An antibody Fv against a Bacillota glyoxalase/fosfomycin resistance/dioxygenase domain-containing protein

Target sequence: MNYEVVTFLSMNGRGAEAIDFYTKHLKAQVLFKVTYEDMTRMDPTMVVESGKEQWISHSILQVGVHKIMIAEETMVPKEDYLLGNNVSLCIQSADKEEIEGIYNSLVQDQRTKVISPLGKVIFSESYGIVKDPFGMLIQLNYDERLAK

Starting Fv, numbered sequentially along each chain: VH: QVQLQQSDAELVKPGASVKISCKASGYTFKKDFIHWVKQKPEQGLEWIGYIQPYSGIKKYNEKFKGKATLTADKSSSTAYMQLNSLTSEDSAVYFCKMQFEQYWGQGTTLTVSS VL: DIVMTQSQKFMSTSLGNRVSVTCKASQNVKKYLAWFQQKPGQSPKTLIYSASSRHSGVPDRFTGSGSGTDFTLTINNVQSEDLAEYFCQQQYAAPFTFGGGTKLEIK

Predicted starting complex, target first:
Amino acid sequence: MNYEVVTFLSMNGRGAEAIDFYTKHLKAQVLFKVTYEDMTRMDPTMVVESGKEQWISHSILQVGVHKIMIAEETMVPKEDYLLGNNVSLCIQSADKEEIEGIYNSLVQDQRTKVISPLGKVIFSESYGIVKDPFGMLIQLNYDERLAK
Amino acid sequence: QVQLQQSDAELVKPGASVKISCKASGYTFKKDFIHWVKQKPEQGLEWIGYIQPYSGIKKYNEKFKGKATLTADKSSSTAYMQLNSLTSEDSAVYFCKMQFEQYWGQGTTLTVSS
Amino acid sequence: DIVMTQSQKFMSTSLGNRVSVTCKASQNVKKYLAWFQQKPGQSPKTLIYSASSRHSGVPDRFTGSGSGTDFTLTINNVQSEDLAEYFCQQQYAAPFTFGGGTKLEIK
Repeated sequence: MNYEVVTFLSMNGRGAEAIDFYTKHLKAQVLFKVTYEDMTRMDPTMVVESGKEQWISHSILQVGVHKIMIAEETMVPKEDYLLGNNVSLCIQSADKEEIEGIYNSLVQDQRTKVISPLGKVIFSESYGIVKDPFGMLIQLNYDERLAK
Repeated sequence: QVQLQQSDAELVKPGASVKISCKASGYTFKKDFIHWVKQKPEQGLEWIGYIQPYSGIKKYNEKFKGKATLTADKSSSTAYMQLNSLTSEDSAVYFCKMQFEQYWGQGTTLTVSS
Repeated sequence: DIVMTQSQKFMSTSLGNRVSVTCKASQNVKKYLAWFQQKPGQSPKTLIYSASSRHSGVPDRFTGSGSGTDFTLTINNVQSEDLAEYFCQQQYAAPFTFGGGTKLEIK
């Protein structure tokens, strides 16, 4: 199999803010980040509107063992851009303290909305759901079956 | 994972031409820029030029205009560099490199021998 | 053309030490400076881009600093595998020129 699936997040102007948020709270590592200003070094035809110099043209973050792409580009016309609720990131680990640490970090940001507080549920000793400031639903799941 | 795979080493006669390929494998942005870099033994690195495969936008170091010709096939994610009118001064290792993802190809050794 | 100068051609150190490789641009290149490592017989490997951003898989002991014209690659806790040549490159304006290199030896 010669392809992979990567999550792409369209931030429509909030790309840099989202990268900082995921770096801080999900311990994401920025593998690379290209702003609109950076892009003008290579593409002389690109015109950057004033105030958008730090908008994200391309980026890839490593989040645990997964990669997330973040950019300002929308997959639909900008007037049709909406935040949805039918897709989520599920952060799972066999390390309960890691799950608790990520949850606690996320809720430190006052803009994070707690959907289901982290706690014991029928399938996990520690499970919760939050909504981040960018509309992303994030599930946090302690899963001892992931232990090696 | 992103990798750049270059064509095999070449041994050619003076005056000939050679075409070196650089193929991106796996999941790769076609909008990146592919740079070409020359390194002679015990010497530094020289930037030759770049091409953006998606658009065909290219730029050359003035030193290499007429010597190098950059092309790309965006459907196969492959960049090419043709070197013309070869002399012993063109004997070197040639690298391709992605601008944004920052990965280097393994290098292609060119030997021009009479 | 923007001239990139690495004034130290050779540096020698011991395991565990801290070393700093310097690079000076002949004009302001803002943050558009990369550092590469090249081991004998190998292709270059990107360590740092945009002056201070570590490339994927690069250990925390490699740090880049500076902006404008003066840049530094710092290697903390030097390991035996750090035996290599280190190059800077400005990525601000074509032609994208490289420094002359700094060879690091481990005693």

The site joins a target helix carrying Asp38, Met39, Arg41 and Met42 to strands bearing Leu31, Phe32, Val34 and His58, offering both greasy and charged side chains. All structures and binding outcomes here are computational estimates, and none has been measured. Each round mutates the best design so far, called the reference.

Round 1 makes light-chain p.Tyr92Val + p.Phe96Leu in CDR-L3. Tyr92 lies against target Arg41 and hydrogen-bonds to it through the backbone, while Phe96 rests on target Met42. Computed binding goes down, and no reliable pose emerges. Two smaller side chains may cover the helix poorly, though either could be responsible.

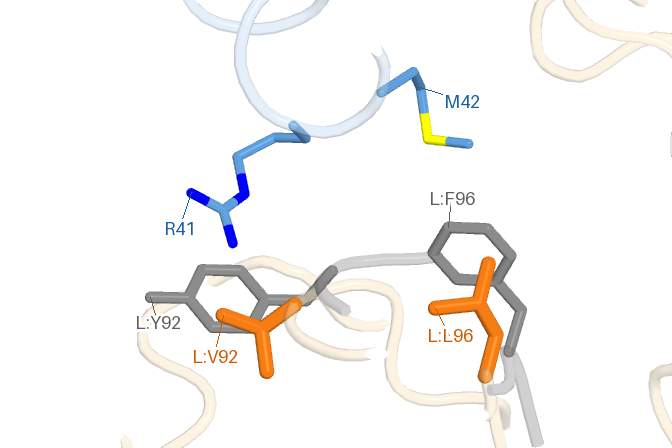
Light-chain p.Tyr92Val + p.Phe96Leu beside target Arg41 and Met42, with old side chains gray, new ones orange and target residues blue. Each close-up shows one of several predicted models, with close polar atoms joined by dashes; the text counts only contacts that most of the models share.

Round 2 introduces heavy-chain p.Thr28Met + p.Lys31Gly in CDR-H1. Thr28 has no stable contact, and Lys31 grazes target His58 and Glu73. Predicted affinity increases, making this the reference. Met28 finds no steady partner, Gly31 only brushes target Met39, and contacts with target Asp43 and Leu31 disappear elsewhere, so the contacts do not explain the gain.

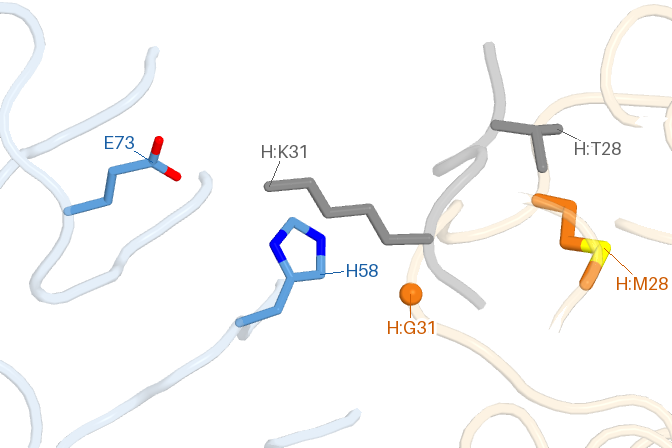
Heavy-chain p.Thr28Met + p.Lys31Gly with target His58 and Glu73.

Round 3 combines light-chain p.Lys31Arg + p.Tyr92Gln + p.Phe96Lys. In the reference, Lys31 of CDR-L1 forms a salt bridge with target Asp38, while Tyr92 and Phe96 cover target Arg41 and Met42. The variant underperforms badly in silico. Gln92 hydrogen-bonds to Arg41, but Arg31 loses the bridge, Lys96 hardly reaches Met42, and light-chain Tyr32 releases Asp38. A charge placed beside greasy methionine is one plausible cost.

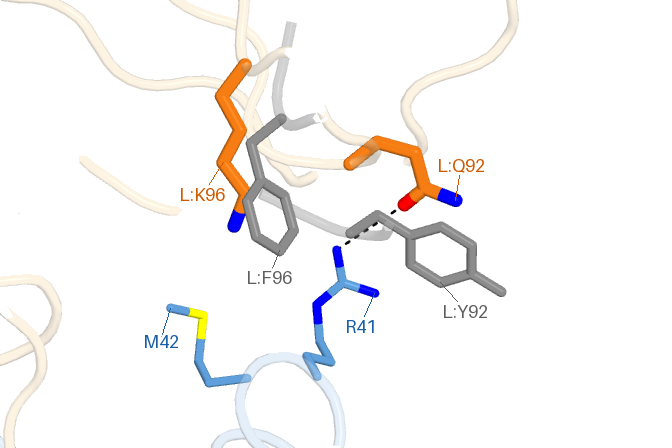
Light-chain p.Tyr92Gln + p.Phe96Lys with target Arg41 and Met42.

Round 4 pairs heavy-chain p.Tyr50Phe with light-chain p.Gln91Glu. Tyr50, in CDR-H2, leans on target Met42 and hydrogen-bonds to its backbone; Gln91 skims target Arg41. The pair outperforms the reference in silico and replaces it. Phe50 keeps the packing without the hydrogen bond, which thus seems dispensable. Glu91 still only skims Arg41, although their opposite charges may attract.

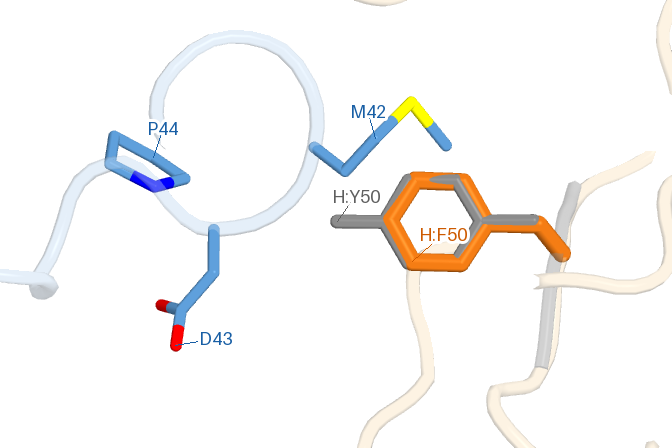
Heavy-chain p.Tyr50Phe with target Met42, Asp43 and Pro44.

Round 5 tests heavy-chain p.Phe100Ile with light-chain p.Tyr32Trp. Phe100, in CDR-H3, nestles among target Val34, Asp38, Met39 and Met42. Tyr32 hydrogen-bonds to target Asp38 and lies against both it and Arg41. Predicted affinity decreases sharply, and the complex cannot be placed with confidence. Isoleucine may underfill a space suited to a flat ring, while tryptophan adds bulk and lacks the hydroxyl.

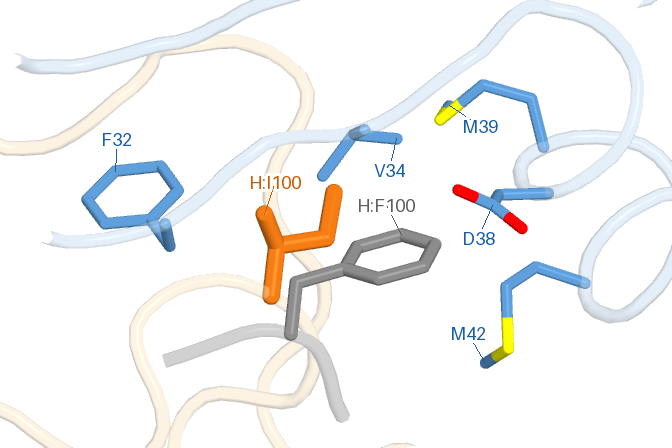
Heavy-chain p.Phe100Ile with target Phe32, Val34, Asp38, Met39 and Met42.

Round 6 applies light-chain p.Tyr32Val + p.Tyr92Trp. Both tyrosines touch target Arg41, and Tyr32 also holds target Asp38. The modelled complex scores below the reference. Both replacements still pack against Arg41, but the tyrosines' hydrogen bonds vanish, as does the bridge from light-chain Lys31 to Asp38. Nonpolar contact apparently fails to compensate.

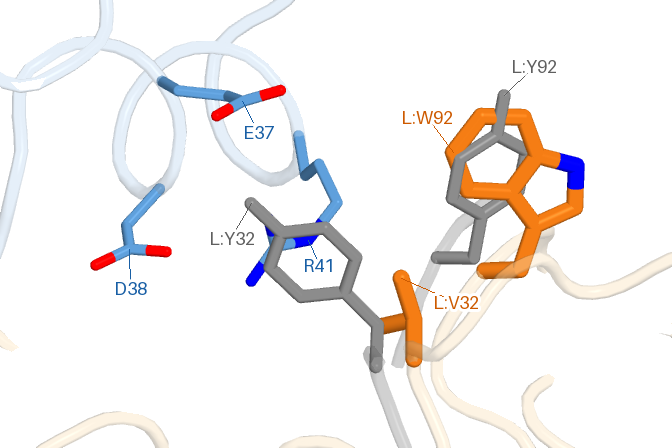
Light-chain p.Tyr32Val + p.Tyr92Trp with target Glu37, Asp38 and Arg41.

Round 7 makes heavy-chain p.Met28Thr + p.Phe50Tyr + p.Tyr54Asp, restoring two starting residues. Of the three, only Phe50 has a steady contact, with target Met42. Computed binding is essentially unchanged, and the reference stays. Tyr50 regains its hydrogen bond to the Met42 backbone, while Thr28 and Asp54 engage nothing consistently. Unless the effects cancel, that bond matters little.

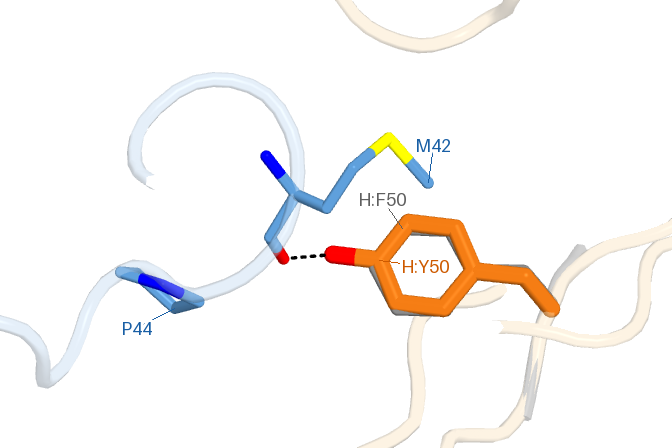
Heavy-chain p.Phe50Tyr with target Met42 and Pro44.

Round 8 joins heavy-chain p.Phe50Ile to light-chain p.Phe96Tyr, altering two rings that rest on target Met42. Predicted affinity holds level, so neither mutation is kept. Ile50 nearly loses Met42, whereas Tyr96 retains it and hydrogen-bonds to the backbone of target Arg41. That bond, with new contacts elsewhere to target His58, Pro44 and Arg41, may offset the lost packing.

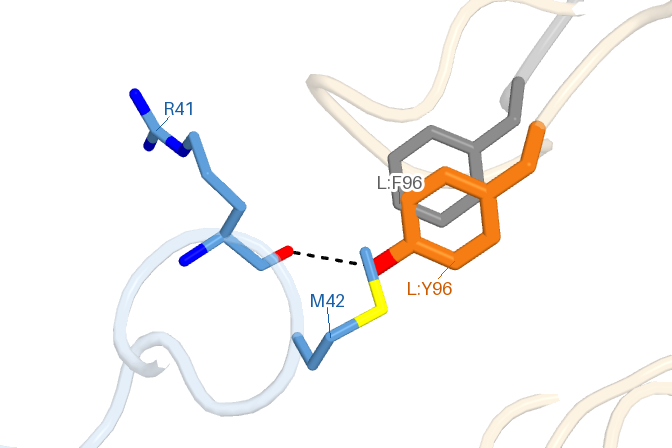
Light-chain p.Phe96Tyr with target Arg41 and Met42.

Round 9 brings light-chain p.Tyr32Leu + p.Phe96Leu, replacing the tyrosine at target Asp38 and Arg41 and the phenylalanine at target Met42. The pair is expected to hurt severely. No dependable pose results. Leucine preserves hydrophobicity but supplies neither a flat face nor a hydroxyl, so greasiness alone seems insufficient for at least one position.

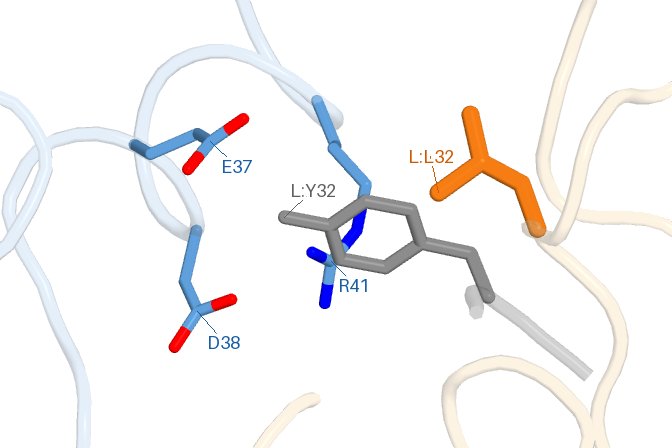
Light-chain p.Tyr32Leu with target Glu37, Asp38 and Arg41.

Round 10 couples heavy-chain p.Phe29Asp with light-chain p.Tyr32Ser. Phe29 sits against target Phe32 and His58 on the strands, and Tyr32 against target Asp38 and Arg41 on the helix. Computed binding goes down steeply, leaving no trustworthy pose. Aspartate probably suits the aromatic patch poorly, and serine may be too short to stand in for tyrosine.

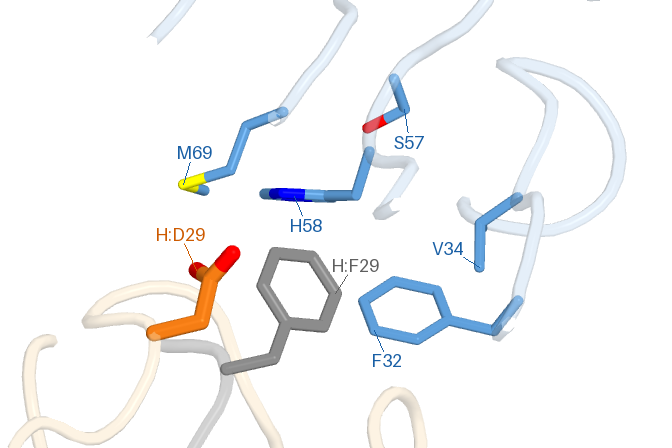
Heavy-chain p.Phe29Asp with target Phe32, Val34, Ser57, His58 and Met69.

Round 11 tries heavy-chain p.Phe33Leu with light-chain p.Phe96Leu. Phe33, in CDR-H1, spans target Met39 and Met42, and Phe96 also meets Met42. In silico, the variant scores far below the reference. Its pose is unresolved, as in every design carrying Leu96. Methionine often packs well against aromatic faces, which may explain this, but neither mutation is tested alone.

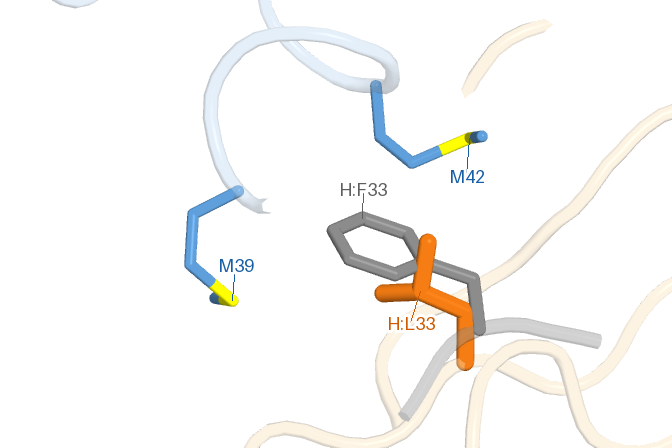
Heavy-chain p.Phe33Leu with target Met39 and Met42.

Round 12 makes heavy-chain p.Phe50Tyr + p.Gln99Glu, at two positions lying against target Met42. Predicted affinity decreases. Both replacements keep that packing, Tyr50 recovers its hydrogen bond, and Glu99 forms a salt bridge with target Arg41. However, light-chain Tyr92 loses Arg41 and light-chain Tyr32 stops packing on target Asp38. Since Tyr50 is tolerated in round 7, Glu99 is the likelier cause, perhaps by drawing Arg41 away from an existing partner.

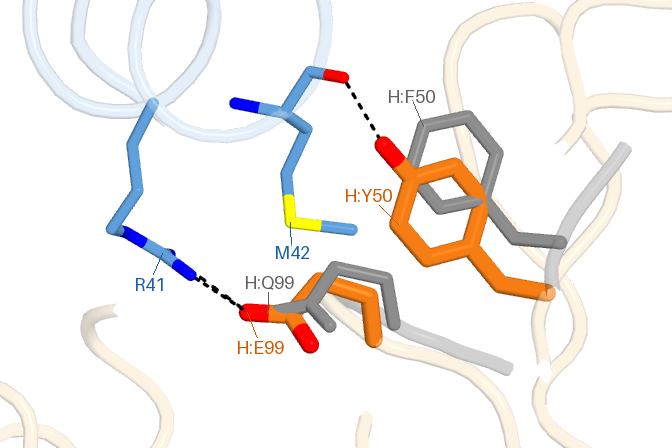
Heavy-chain p.Phe50Tyr + p.Gln99Glu with target Arg41 and Met42.

Round 13 combines heavy-chain p.Tyr27Asp + p.Phe100Met + p.Glu101Gln. Tyr27 touches target Met69, Phe100 bridges target Val34 and the helix, and Glu101 lies on target Phe32. Computed binding goes down a long way. The pose shifts: Asp27 pairs with target Lys67, Met100 moves to Phe32, and Gln101 has no stable partner. Heavy-chain Phe29 also loses Phe32 and His58. The new salt bridge seems a poor exchange for this aromatic packing.

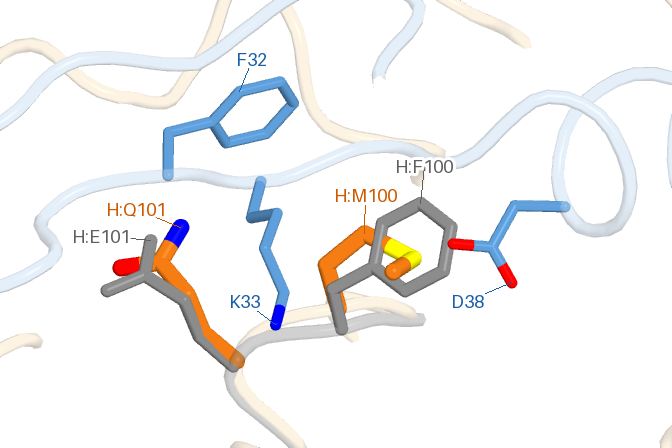
Heavy-chain p.Phe100Met + p.Glu101Gln with target Phe32, Lys33 and Asp38, the old binder overlaid on the new pose.

Round 14 pairs heavy-chain p.Glu101Leu with light-chain p.Tyr49Arg. Glu101 rests on target Phe32, and framework Tyr49 grazes target Leu31 and Phe32. The design underperforms in silico. Leu101 keeps the Phe32 contact, Arg49 makes no lasting one, and light-chain Lys31 and Tyr32 both release target Asp38. The cost may therefore arise indirectly, at the helix.

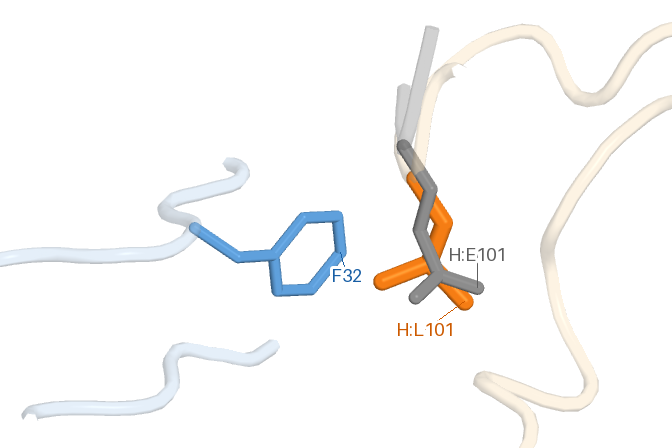
Heavy-chain p.Glu101Leu with target Phe32.

Round 15 introduces heavy-chain p.Ile34Met + p.Ile57Leu with light-chain p.Tyr92Asn. Ile34 has no steady contact, Ile57 brushes target Asp43, and Tyr92 packs and hydrogen-bonds at target Arg41. Computed binding goes up, and all three are kept. Met34 still has no stable partner and Asn92 only grazes Arg41, but Leu57 settles against Asp43, and heavy-chain Met28 now reaches target Leu31, Phe32 and Ile60. This added packing may outweigh the losses, which include the salt bridge and hydrogen bond to target Asp38 and the contact of heavy-chain Phe100 with target Met39.

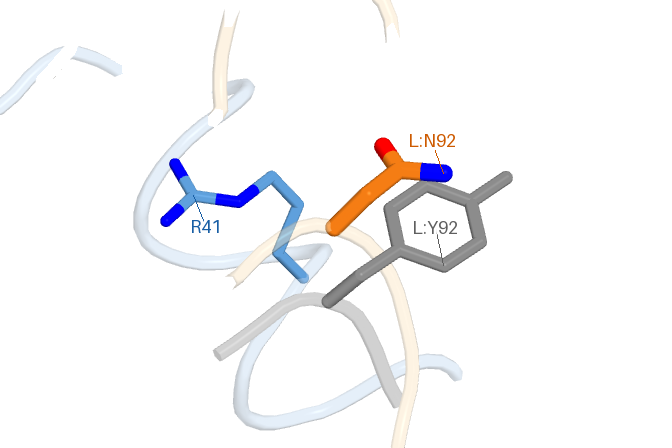
Light-chain p.Tyr92Asn with target Arg41.

The round 15 design is the best overall, carrying heavy-chain p.Thr28Met + p.Lys31Gly + p.Ile34Met + p.Tyr50Phe + p.Ile57Leu and light-chain p.Gln91Glu + p.Tyr92Asn. In silico it far outperforms the starting Fv, although its predicted interface is only moderately confident.

Final sequence: VH: QVQLQQSDAELVKPGASVKISCKASGYMFKGDFMHWVKQKPEQGLEWIGFIQPYSGLKKYNEKFKGKATLTADKSSSTAYMQLNSLTSEDSAVYFCKMQFEQYWGQGTTLTVSS VL: DIVMTQSQKFMSTSLGNRVSVTCKASQNVKKYLAWFQQKPGQSPKTLIYSASSRHSGVPDRFTGSGSGTDFTLTINNVQSEDLAEYFCQQENAAPFTFGGGTKLEIK

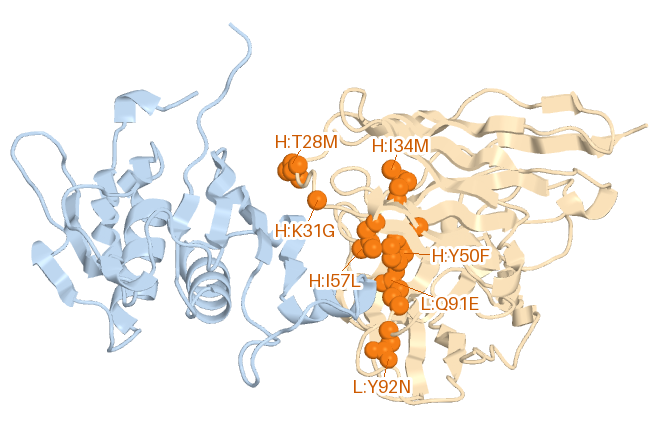
The whole final complex, with the target pale blue, the binder pale orange and side chains that differ from the start as orange spheres.

The predictions favor an aromatic enclosure around target Met42, built from heavy-chain Phe33, Phe50 and Phe100 and light-chain Phe96, with neutral heavy-chain Gln99 alongside. Tyrosine appears tolerable at heavy-chain 50 and light-chain 96. On the target's strands they favor hydrophobic cover, with heavy-chain Phe29 against Phe32, Val34 and His58, and heavy-chain Met28 against Leu31, Phe32, Ile60 and Lys67.

At the charged part of the helix they favor light-chain Tyr32, which finishes against target Arg41 and hydrogen-bonded to Glu37; every design replacing it fares worse. Light-chain Glu91 bonds to Arg41 through its backbone, and light-chain 92 need not be aromatic. Because mutations always come in groups, these preferences remain inferences. The predictions argue against swapping the central rings for aliphatic or charged side chains, and against gaining a salt bridge at the expense of existing packing.